# Replacements in a minibinder against a universal stress protein

The target is a universal stress protein from a Syntrophaceae bacterium.

Target sequence: MKSRILIAMDGSKNAIKAVEYVARTVGKTKGIQITLYHVFPEAPPLGIEKEATLKHHPPSFREGIEDFRSWLKQKRAVMEKVMDKAREILVKAGIAPKNIKVRMEEKKEGIARDILKEAEKGKYDTIIVGRRGLTATKAFFFGSISSKIVQHAKNCTVWVVE

Starting binder sequence: MSEKEEVIEFLENLISVVEKMIERGIEGYVADFALIQYKRFSKTNSLIKKLFGKEFDEIPKMLDEETLEALKKMLKKLQ

The two are predicted to dock like this:
Amino acid sequence: MKSRILIAMDGSKNAIKAVEYVARTVGKTKGIQITLYHVFPEAPPLGIEKEATLKHHPPSFREGIEDFRSWLKQKRAVMEKVMDKAREILVKAGIAPKNIKVRMEEKKEGIARDILKEAEKGKYDTIIVGRRGLTATKAFFFGSISSKIVQHAKNCTVWVVE
Amino acid sequence: MSEKEEVIEFLENLISVVEKMIERGIEGYVADFALIQYKRFSKTNSLIKKLFGKEFDEIPKMLDEETLEALKKMLKKLQ
């Protein structure tokens, strides 16, 4: 049996937990293909504050926008390391490297919608998501991305990993 | 400008940008943006932590739209 698994890799600690779960569950199974998939949010463009109704031109607010852009850049670098670690975990569990694909793409229509479109176009039978995704909180049953995927996935199984 | 007026202006600006982020599909990171802005602003205005420190502590648990609602509630309390 061939199985195509899309693992939605977010920027949280839960991404590695989801990969570890998959590794334990399917690492000895032949015919498994895995795509590690991450969608980057787009940074606010320069001048987005001009599209908003801002009062005066506070320097600290503009500095905060640059802080956020810098934070996103660091998360991209960290995400590359997360993908390398995820691949290593899957290989150590028995999945051949040729059966592991890493894809990192910039957001086009929305993070959850982009993931759902990839699952459909790539004909994945399984989407793996972390329960507490990007919100990283125990107070919610699902994060915003995982909630949208569970609600809207079609023709595939969704695994929600704690 | 009073410290309270600075907090009101900060919240108004933050809400306006968060609304545009949501409109533009910059989702999943609204809470992080809000917290980064709060951290920078609180370096020069200590009143915001006194008034809303607990509310900002809860923002990591929130969805994008919940973050926007929380910011609006904070602003309403000052008006």

All structures and changes in binding described here are computed by a model that judges predicted interfaces; none is measured.

## 1. Met21 to Arg

Changing binder Met21 to Arg puts the mutant far behind the starting design, the first baseline, in the prediction. Met21, in helix 1, rests against target Phe68, whereas the arginine mutant cannot be placed reliably on the target. A charged group probably costs too much to bury beside that ring.

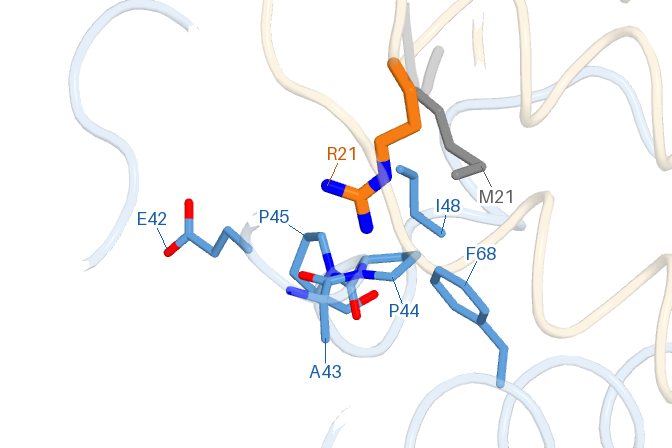
Binder Met21 (gray) to Arg (orange), overlaid on the baseline pose, with target Pro44, Pro45, Ile48 and Phe68 in blue. Dashes in these pictures mark polar contacts in a single prediction; the text follows the consensus of the predictions, so the two can differ.

## 2. Arg24 to Ile and Glu27 to Lys

With binder Arg24 changed to Ile and Glu27 to Lys, the mutant comes out about level in the prediction. Position 24, ending helix 1, trades a salt bridge with target Glu51 for packing against target Pro45. Loop position 27 loses its salt bridge with target Lys148 and only grazes the surface. A gain and a loss may be cancelling, and the baseline stands.

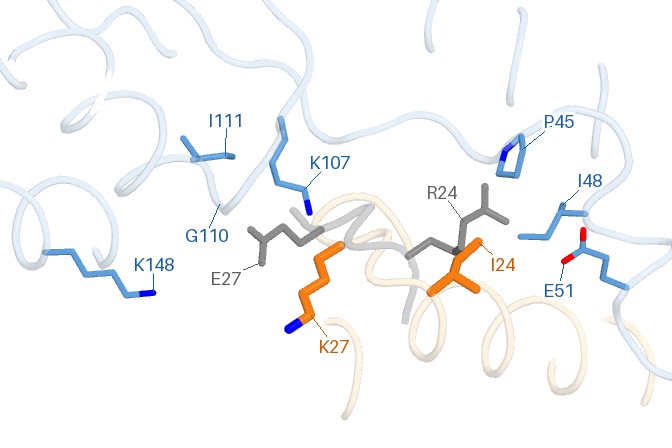
Binder Arg24 to Ile and Glu27 to Lys, with target Pro45, Glu51, Lys107 and Lys148.

## 3. Arg24 to Gln

The binder replacement Arg24 to Gln comes out far ahead in the prediction and becomes the baseline. The salt bridge with target Glu51 gives way to a hydrogen bond from the residue's backbone to target Lys107. The binder shifts: its Glu12 parts from target Lys55, and its Gly25 forms a backbone-to-backbone hydrogen bond with target Ile111. The benefit may owe more to this reseating than to glutamine's own chemistry.

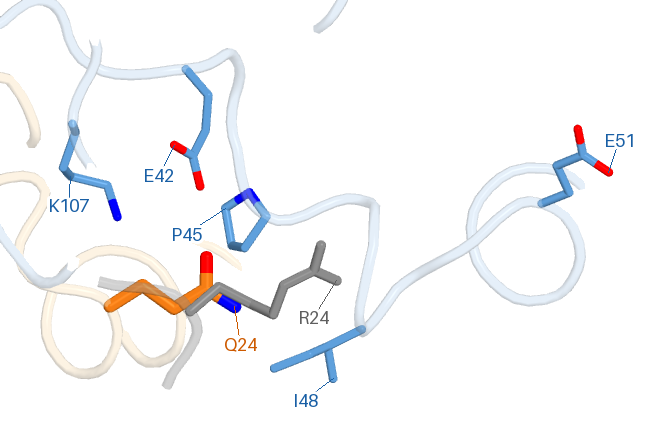
Binder Arg24 to Gln, with target Pro45, Glu51 and Lys107.

## 4. Asn13 to Phe and Val17 to Ser

Two replacements in binder helix 1, Asn13 to Phe and Val17 to Ser, together come out ahead in the prediction, and both are kept. Where Asn13 meets target His57 and Phe61, phenylalanine reaches target Ile48, Glu51, Ala52, Phe61 and Ile65. Binder position 17 switches from target Phe61 to Ile48. The ring plausibly buries more nonpolar surface while serine leaves it room, but their contributions cannot be separated.

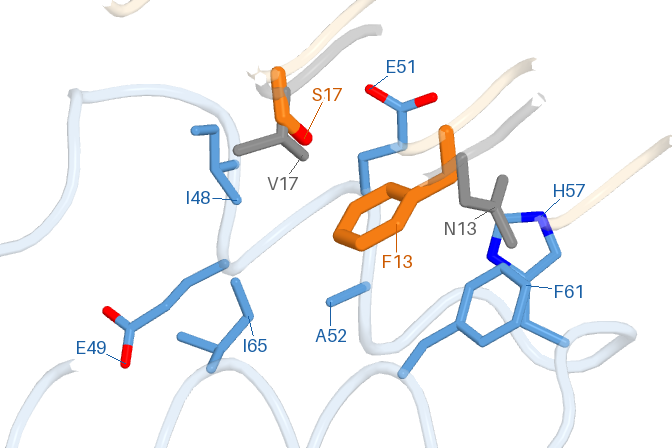
Binder Asn13 to Phe and Val17 to Ser, with target Ile48, Ala52, Phe61 and Ile65.

## 5. Phe33 to Arg

Binder Phe33 to Arg falls far behind in the prediction. From helix 2, the phenylalanine sits against target Ile48, Ile65 and Phe68; with arginine, no dependable complex emerges. These three hydrophobic side chains offer a charge no partner, which likely explains the result.

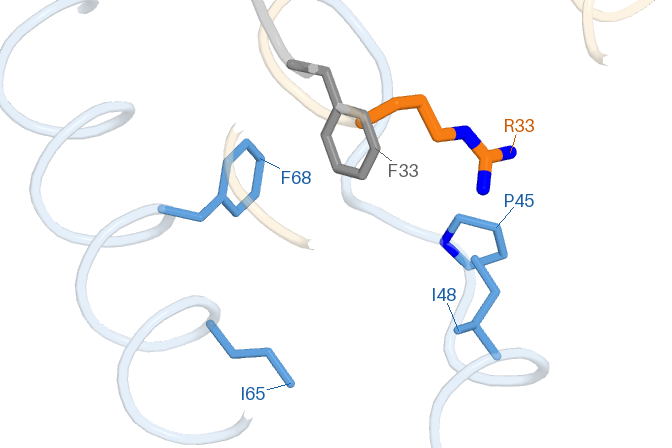
Binder Phe33 to Arg, with target Ile48, Ile65 and Phe68.

## 6. Ile26 to Tyr

In the binder loop after helix 1, Ile26 to Tyr comes out ahead in the prediction and joins the baseline. Tyrosine retains isoleucine's contacts with target Pro41, Pro45 and Lys107, adds target Pro44, and hydrogen-bonds to the target backbone at Ala43 and Pro44. It seems well matched to this loop, since aromatic rings stack readily on prolines and a hydroxyl can satisfy exposed backbone groups.

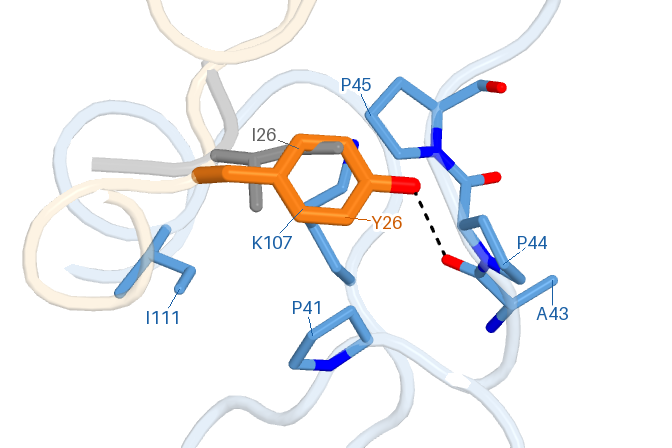
Binder Ile26 to Tyr, with target Pro41, Ala43, Pro44 and Pro45.

## 7. Glu9 to Gln and Gln24 to Arg

Pairing binder Glu9 to Gln with Gln24 to Arg leaves the prediction essentially unchanged, and neither is kept. Gln9, in helix 1, lies more closely against target His57 and Phe61. Arg24 loses glutamine's contacts with target Leu46 but preserves those with target Pro45 and Lys107. Arginine's earlier disadvantage may therefore depend on its surroundings, unless Gln9 offsets it here.

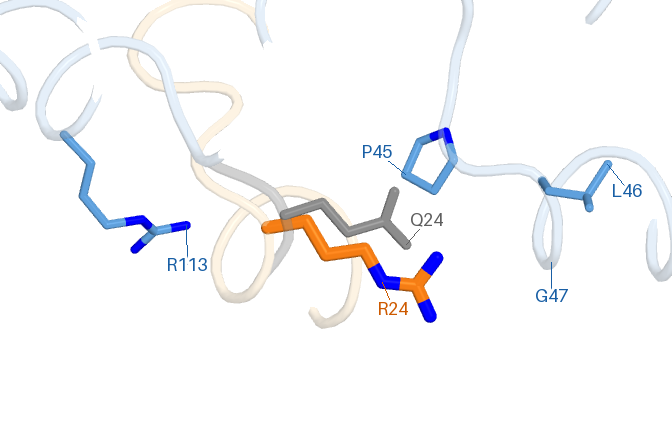
Binder Gln24 to Arg, with target Pro45, Leu46, Gly47 and Arg113.

## 8. Ser17 to His and Phe33 to Lys

The mutant carrying binder Ser17 to His and Phe33 to Lys comes out far behind in the prediction. Both original residues touch target Ile48, and Phe33 also meets target Ile65 and Phe68; the mutant finds no convincing fit. Histidine may crowd the site, but the arginine result suggests that a charge at position 33 could be damaging enough alone.

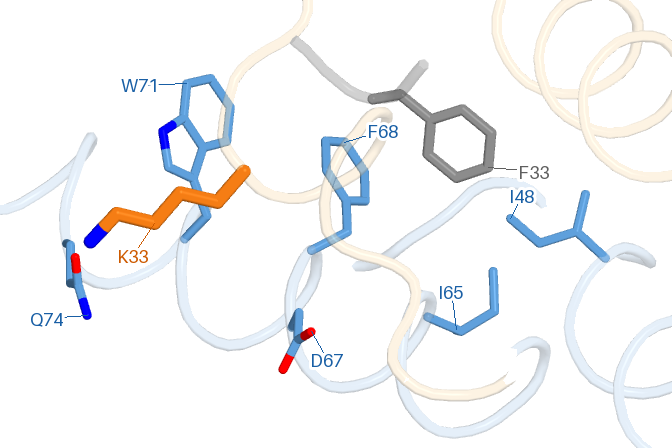
Binder Phe33 to Lys, overlaid on the baseline pose, with target Ile48, Ile65 and Phe68.

## 9. Glu66 to Pro

Binder Glu66 to Pro finishes roughly even in the prediction and is not adopted. The glutamate, in helix 4, only brushes target Thr137 and Lys138, and proline makes no lasting contact. There is apparently little to lose here, even with a residue that often disturbs helices.

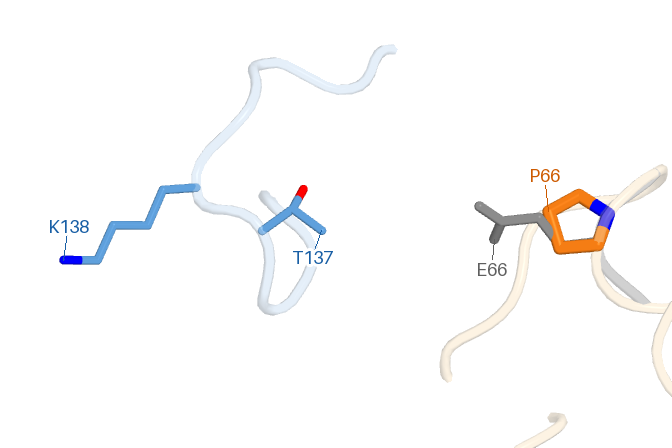
Binder Glu66 to Pro, with target Thr137 and Lys138.

## 10. Ile36 to Tyr and Phe41 to Tyr

In binder helix 2, Ile36 to Tyr and Phe41 to Tyr leave the mutant far behind in the prediction. Position 36 still lies against target Asp67, Phe68 and Trp71, and position 41 against target Phe61. Binder Glu6 loses touch with target Pro58, but other contacts form, so the contacts do not explain the drop. Added bulk or poorly accommodated hydroxyls are possible causes.

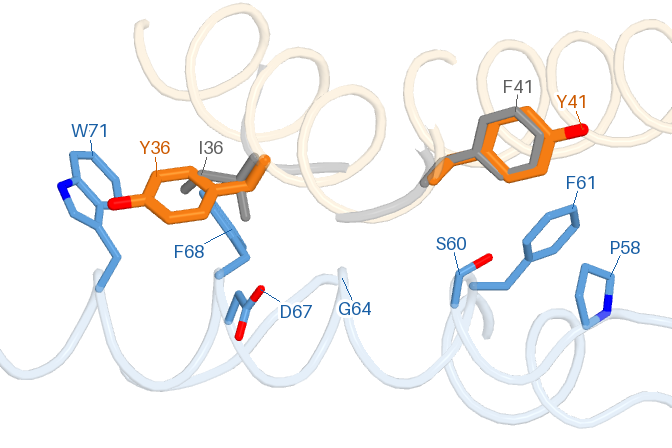
Binder Ile36 to Tyr and Phe41 to Tyr, with target Phe61, Asp67, Phe68 and Trp71.

## 11. Glu9 to Leu

Changing binder Glu9 to Leu gives a near tie in the prediction, so the baseline holds. Leucine settles against target His56, His57 and Phe61, which glutamate merely skims. As with glutamine, closer contact brings no evident benefit, perhaps because this position lies at the rim of the interface.

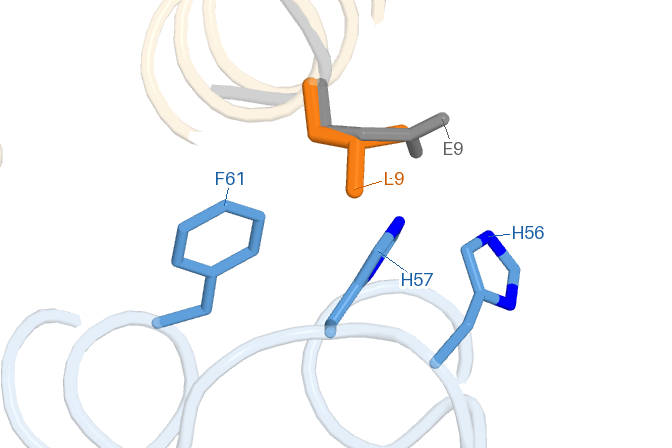
Binder Glu9 to Leu, with target His56, His57 and Phe61.

## 12. Gly25 to Phe

With binder Gly25 changed to Phe, the mutant lands far behind in the prediction. Glycine's backbone hydrogen-bonds to that of target Ile111, while phenylalanine leaves the binder's placement uncertain. A large side chain probably blocks this close approach or disfavors the loop's shape.

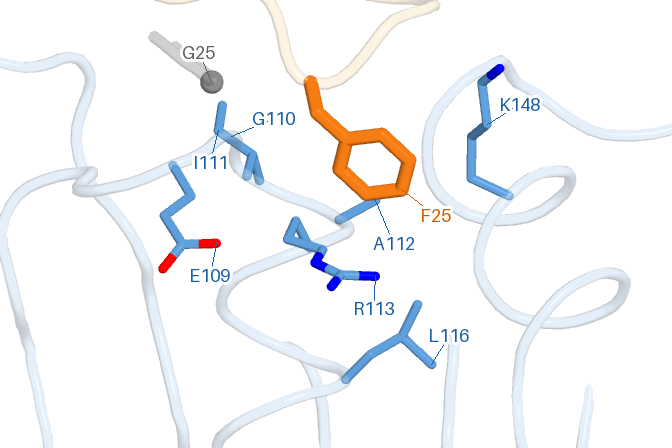
Binder Gly25 to Phe, with target Gly110, Ile111, Ala112 and Arg113.

## 13. Lys61 to Asn and Asp64 to Gln

Together, binder Lys61 to Asn and Asp64 to Gln come out far behind in the prediction. Position 61, in helix 3, loses a faint contact with target Arg132. Position 64, in helix 4, exchanges a hydrogen bond to target Ser144 for a glancing touch on target Lys148. Binder Glu27 also loses its bond to the backbone of target Ala112. These polar losses may explain the result, though neither replacement can be singled out.

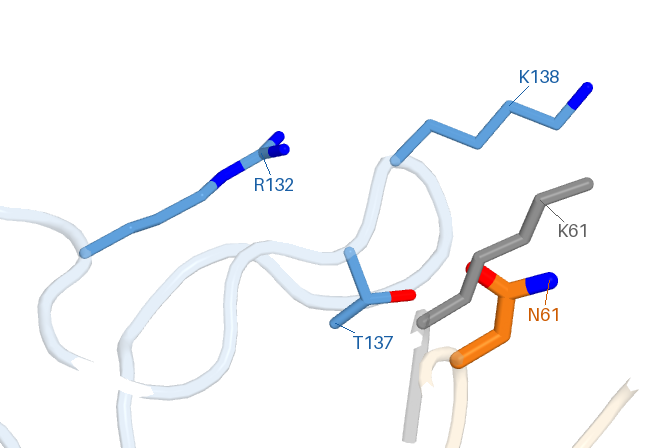
Binder Lys61 to Asn, with target Arg132, Thr137 and Lys138.

## 14. Leu63 to Ser

Binder Leu63 to Ser stays about level in the prediction and is not carried forward. Leucine, in the loop before helix 4, leans on target Arg132, Phe140 and Gly143, while serine scarcely reaches target Ser144. The lost packing appears to contribute little.

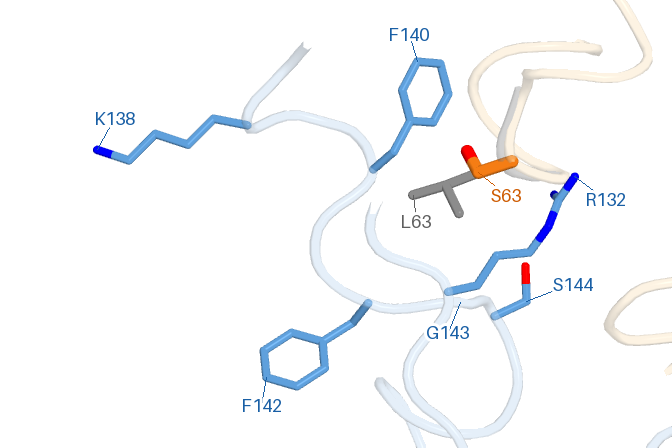
Binder Leu63 to Ser, with target Arg132, Phe140, Gly143 and Ser144.

## 15. Tyr26 to Ile and Arg40 to Leu

Combining binder Tyr26 to Ile with Arg40 to Leu puts the mutant far behind in the prediction, with no well-defined complex. Isoleucine cannot supply tyrosine's hydrogen bonds to target Ala43 and Pro44, and leucine cannot form the salt bridge from helix 2 to target Asp67. Earlier baselines dock with Ile26, so losing Arg40 probably contributes, although it is not tested alone.

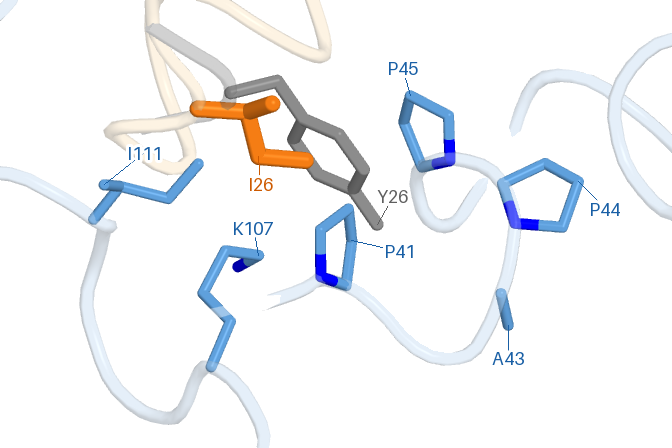
Binder Tyr26 to Ile, overlaid on the baseline pose, with target Pro41, Ala43, Pro44 and Pro45.

## What the target wants from a binder

The best design is mutant 6, which comes out far ahead of the start in the prediction and has a confidently modelled interface. It carries Asn13 to Phe, Val17 to Ser, Arg24 to Gln and Ile26 to Tyr.

Final binder sequence: MSEKEEVIEFLEFLISSVEKMIEQGYEGYVADFALIQYKRFSKTNSLIKKLFGKEFDEIPKMLDEETLEALKKMLKKLQ

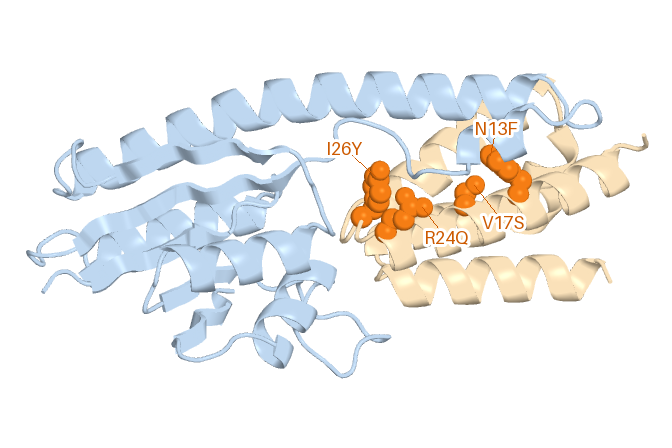
The final complex, with the target pale blue, the binder pale orange and the side chains that differ from the start as orange spheres.

The predictions favor a nonpolar face against target Ile48, Phe61, Ile65 and Phe68, supplied by binder Met21, Phe33 and a phenylalanine at 13 paired with a small serine at 17. They also favor a binder loop that hydrogen-bonds to the target backbone, with glycine at 25 and tyrosine at 26. Glutamine at 24 helps, although its advantage may depend on context. Around this core, they support keeping binder Arg40 opposite target Asp67 and binder Asp64 opposite target Ser144, on the evidence of double mutants only.

The predictions disfavor positive charge at binder positions 21 and 33, bulk at 25, and tyrosines at 36 and 41 together. They are largely indifferent to the replacements tried at 9, 63 and 66.